Nanobody variants against the VPS9 domain of alsin

Target, the VPS9 domain of human alsin: KQPDIALLGFLGVQRKFWPATLSILGESKKVLPTTKDACFASAVECLQQISTTFTPSDKLKVIQQTFEEISQSVLASLHEDFLWSMDDLFPVFLYVVLRARIRNLGSEVHLIEDLMDPYLQHGEQGIMFTTLKACYYQIQREKLN

Starting nanobody: EVQLLESGGGEVQPGGSLRLSCAASGFSVSNYFMSWYRQAPGKQREWVSTIVTGDVTNYAESVKGRFTISRDNAKNTLYLQMSSLRAEDTAVYYCARNAWLITREGLSLAAEVWGQGTLVTVKP

The modelled site comprised a target strand, F82 to W84, and nearby helices bearing F67 to L75, M86 to F90 and E124 to Y137. The binder's CDR3 paired with the strand, CDR1 lay against target S85 to D87, and CDR2 reached target F90 and T130 to Y137.

All structures and binding effects described here were computational predictions, not measurements. Numbering runs sequentially along each chain, without an antibody scheme. Each step made swaps in the reference, the best nanobody up to that point.

1. T53K/W100F versus the reference: predicted to be about equivalent. In CDR2, K53 gave up threonine's hydrogen bond to target D87 but lay against M86 and F90. In CDR3, F100 kept the backbone pairing with target W84, trading contacts with M86 and E124 for F67 and I127. A smaller aromatic ring seemed tolerable in this largely hydrophobic patch. Neither swap was kept.

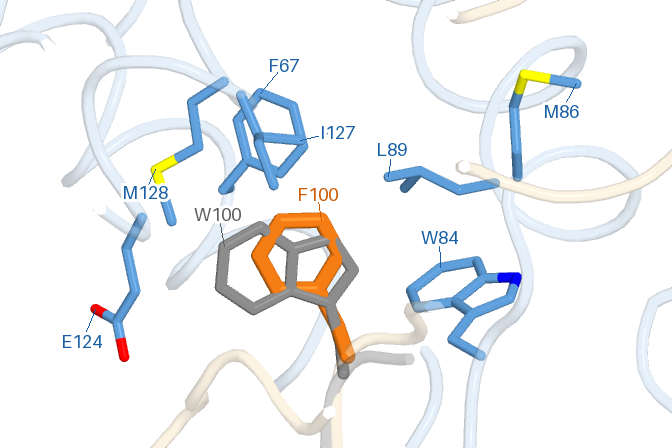
W100F among target F67, W84, M86, L89, E124, I127 and M128, with the old side chain gray, the new one orange and target residues blue. These views use one predicted model apiece and draw its polar contacts as dashes; the text follows the consensus of the predictions, so the two can differ.

2. The T53S/R104P variant was predicted to bind less strongly. S53 still touched target F90 but lost the hydrogen bond to D87, while P104 settled against target L75, which arginine had only grazed. Binder Y32 also lost its backbone bond to target D87. The same bonds had gone without penalty in step 1, so the cause was unclear. The reference stood.

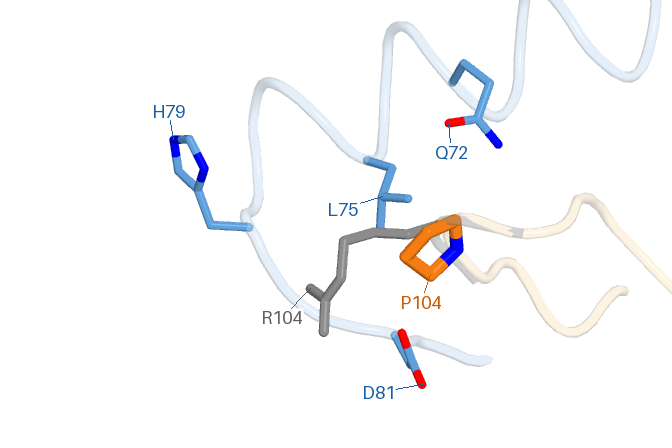
R104P beside target Q72, L75, H79 and D81.

3. The L101R variant's computed affinity for the target decreased. Leucine in CDR3 had rested on target L83, whereas arginine hardly reached it. Binder E112 also left that residue, and binder T103 lost its backbone bond to target Q72. Looser packing along the strand may have been responsible, and the swap was dropped.

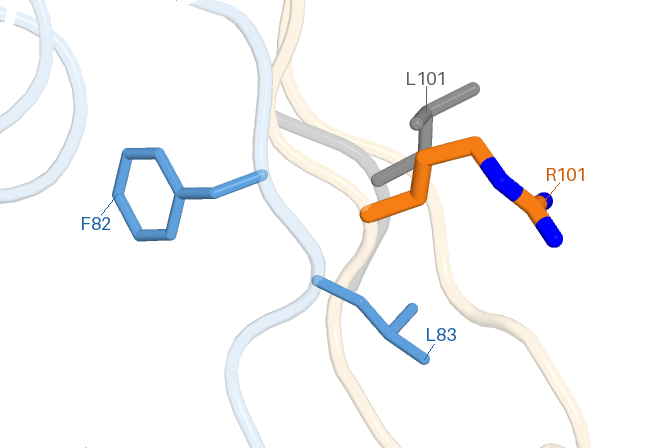
L101R beside target F82 and L83.

4. The T53K/I102A variant's predicted binding was judged slightly better than the reference's. A102 kept the backbone pairing with target F82 while shedding isoleucine's contacts with S71, L75 and W84. K53 stayed on target F90 without bonding to D87, and binder L107 gained a backbone bond to target E68. A small residue may have let CDR3 sit more easily, though neither swap was isolated. This became the reference.

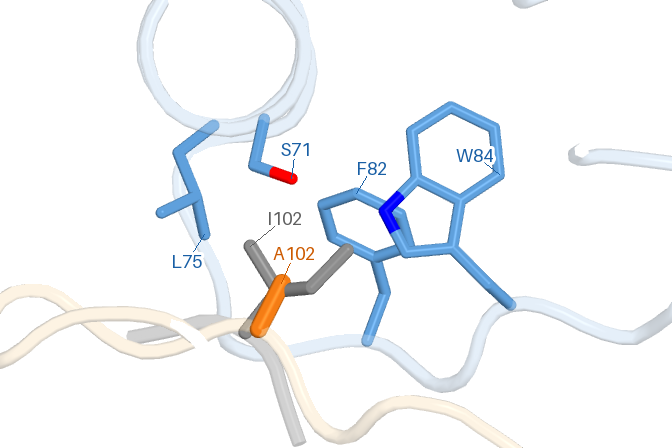
I102A among target S71, L75, F82 and W84.

5. For G106K/L107I, the computed verdict was slightly detrimental. K106 in CDR3 only brushed target E68 and formed no salt bridge. I107 held target F67 and E68 but lost leucine's contacts with S71 and M128, perhaps because its branch lies nearer the backbone. Both swaps were discarded.

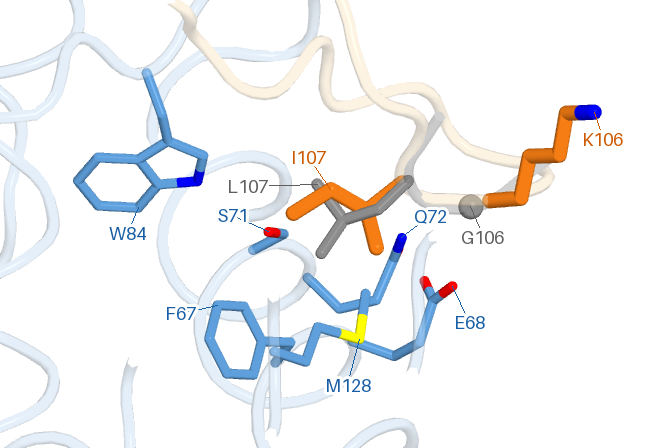
G106K/L107I near target F67, E68, S71, Q72, W84 and M128.

6. The V52F variant was modelled as binding the target less strongly than the reference. The CDR2 ring kept valine's contact with target T130 but exchanged M86 for I127. Nearby, binder K53 came off target F90 and binder V56 off target A134, suggesting that the extra bulk displaced the loop. Valine stayed.

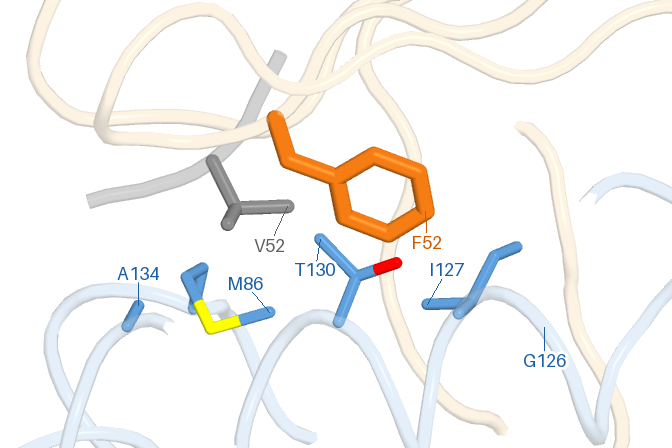
V52F among target M86, G126, I127, T130 and A134.

7. A99L/W100V versus the reference: predicted to be weaker. L99 extended from target L83 to W84 and S85. V100 preserved the backbone pairing but touched only target L89, where tryptophan had spanned W84, E124, I127 and M128. Backbone bonds to target E68 and Q72 also disappeared. Losing the ring plausibly outweighed the added leucine contacts, and the pair was dropped.

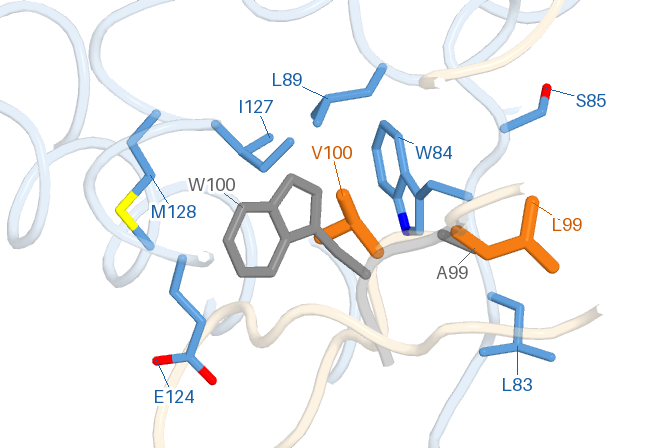
A99L/W100V among target L83, W84, S85, L89, E124, I127 and M128.

8. The N31S variant was expected to bind far more strongly. Asparagine in CDR1 had already paired backbone to backbone with target D87. Serine extended that pairing to target M86 and added a hydrogen bond to D87, which also formed a salt bridge with binder K53. The short hydroxyl side chain probably let the loop fit closely against the start of this helix. The variant became the reference.

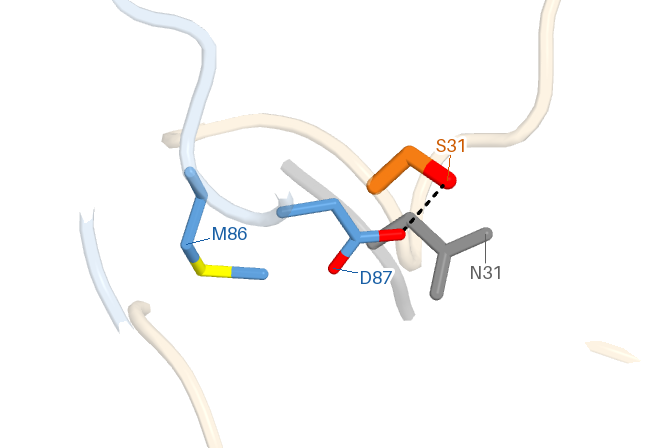
N31S beside target M86 and D87.

9. The L101Y/A102F variant's predicted affinity decreased. Y101 spread from target L83 to D81 and F82, and F102 reached target S71, L75 and W84 with its backbone pairing intact. Broader contact did not help, possibly because the rings crowded the paired strands. Neither swap was carried forward.

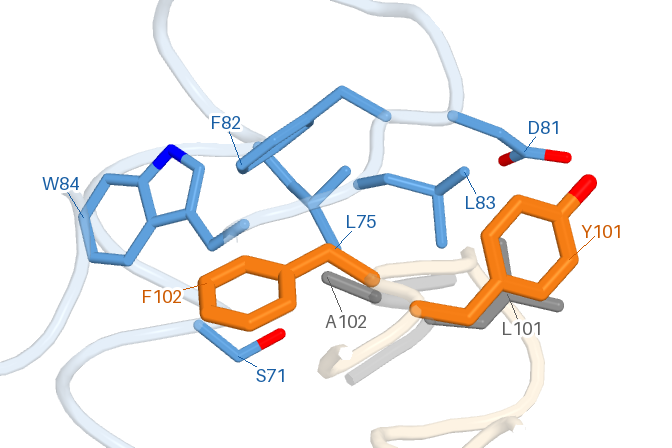
L101Y/A102F among target S71, L75, D81, F82, L83 and W84.

10. The N58D/L101R variant's modelled binding was judged about equal to the reference's. D58 in CDR2 stayed on target T130 but lost asparagine's hydrogen bond to the Q121 backbone. Unlike in step 3, R101 maintained contact with target L83, which may explain why it was tolerated. The reference was unchanged.

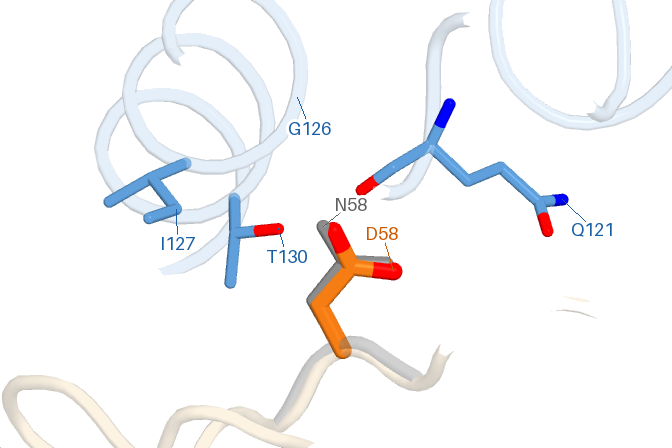
N58D near target Q121, G126, I127 and T130.

11. For K53Y/W100V, the predicted verdict was detrimental. Y53 replaced the salt bridge to target D87 with a hydrogen bond to the target's T21 backbone. V100 held target W84 but gave up L89, E124, I127 and M128. Together with step 7, this pointed to the missing aromatic ring, although valine was never tried alone. Both swaps were rejected.

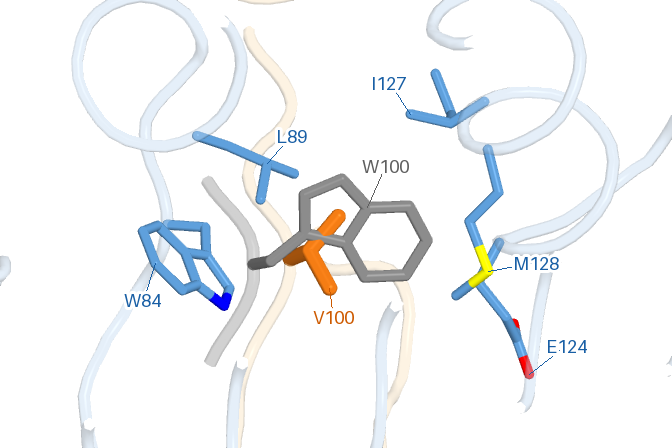
W100V among target W84, L89, E124, I127 and M128.

12. The T57A/N58D variant was computed to bind the target slightly more strongly than the reference. A57, like threonine, only skimmed target T130 and K133. D58 kept target T130 and lost the bond to Q121, while the binder framework lost contacts with target H122. These changes did not explain the gain. The variant became the reference.

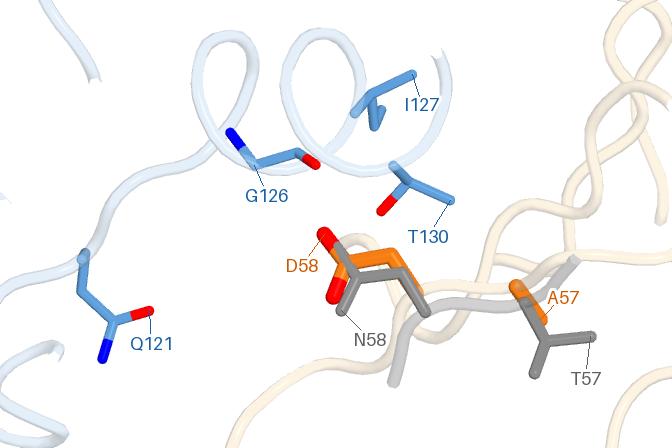
T57A/N58D near target Q121, G126, I127 and T130.

13. A57T/S108R versus the reference: about equivalent in the prediction. Both positions remained peripheral, T57 near target T130 and K133, and R108 near target E124 without a salt bridge. Binder S31 lost its pairing with target M86, while framework W47 gained target H122 and G123. Neither swap was retained.

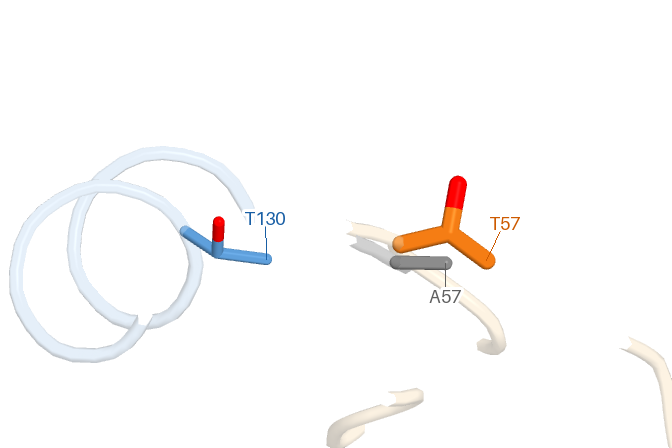
A57T beside target T130.

14. The K53S/R104P variant was expected to bind about as strongly as the reference. S53 kept target M86 and F90 but lost the salt bridge to D87, suggesting that the bridge was dispensable here. P104, like arginine, lay at the fringe near target Q72, L75 and D81. The same residues had fared worse in step 2, before binder S31 was there to bond to target D87. The reference stood.

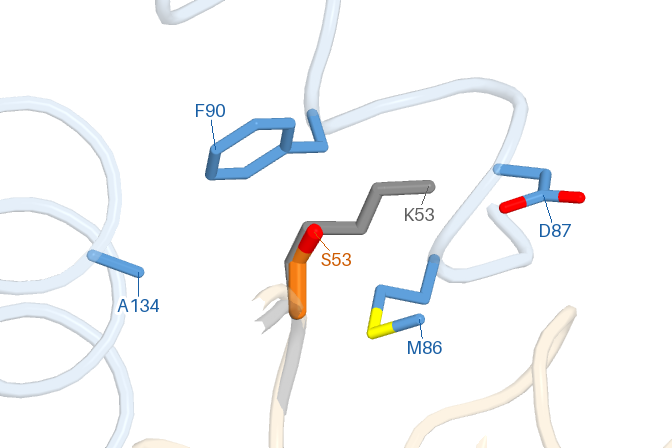
K53S among target M86, D87, F90 and A134.

15. The L101R variant's computed affinity was roughly maintained. Arginine lay on target L83, as leucine had, and added a salt bridge to D81. The bridge brought no evident benefit, perhaps because pairing charges costs them favorable contact with water. Leucine stayed.

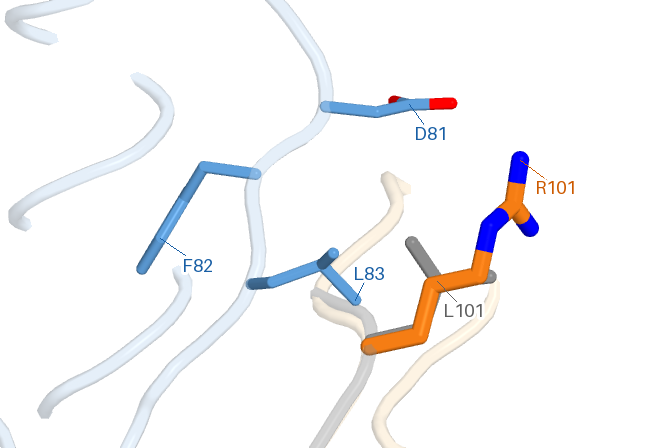
L101R beside target D81, F82 and L83.

16. The K53N/A102L variant's predicted binding was judged far worse. N53 lost the salt bridge to target D87, and L102 added contacts with target S71, V74, L75 and W84. Meanwhile, binder W100 lost its packing against target W84, and binder L107 left target F67. Since step 14 had tolerated losing the bridge, crowding by leucine seemed the likelier cause, though it was not isolated. The pair was dropped.

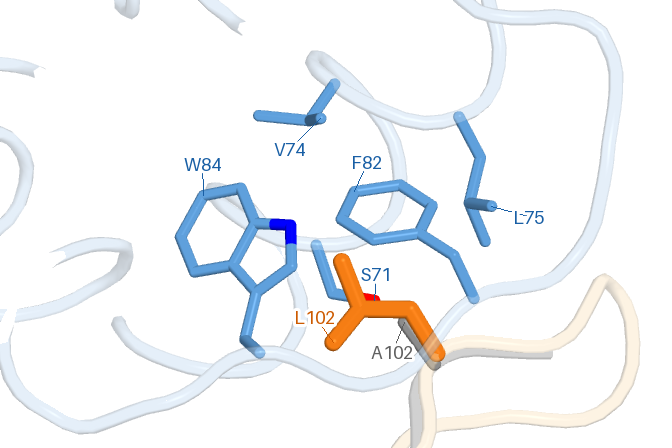
A102L among target S71, V74, L75, F82 and W84.

The best design was the reference from step 12, N31S/T53K/T57A/N58D/I102A, which had a confidently modelled interface and was predicted to bind far better than the start: EVQLLESGGGEVQPGGSLRLSCAASGFSVSSYFMSWYRQAPGKQREWVSTIVKGDVADYAESVKGRFTISRDNAKNTLYLQMSSLRAEDTAVYYCARNAWLATREGLSLAAEVWGQGTLVTVKP

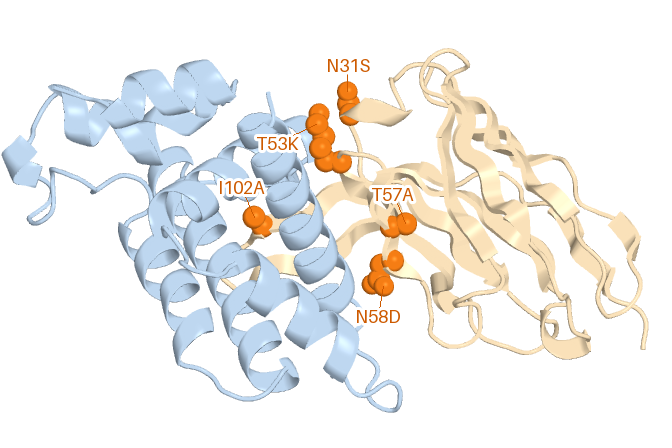
The final complex, with the target pale blue, the binder pale orange and side chains that differ from the start as orange spheres.

Overall, the predictions favored close backbone pairing supported by side chains of suitable size. The clearest preference was for serine at binder position 31, bonded to target M86 and D87. CDR3 paired with target F82 and W84 and did best with an aromatic residue at 100, reaching target I127 and M128, and alanine at 102, although both preferences rested on combined swaps. Position 101 appeared to need contact with target L83, which leucine supplied more consistently than arginine, and binder L107 suited target F67, E68 and S71. In CDR2, the favored arrangement was a compact valine at 52 on target T130 and lysine at 53 on target M86 and F90, with serine tolerated there in the final background.

The predictions argued against phenylalanine at binder position 52 and against variants with valine at 100 or leucine or phenylalanine at 102. Variants adding positive charge at 101, 106 or 108 gained no predicted affinity, despite the acidic target residues nearby.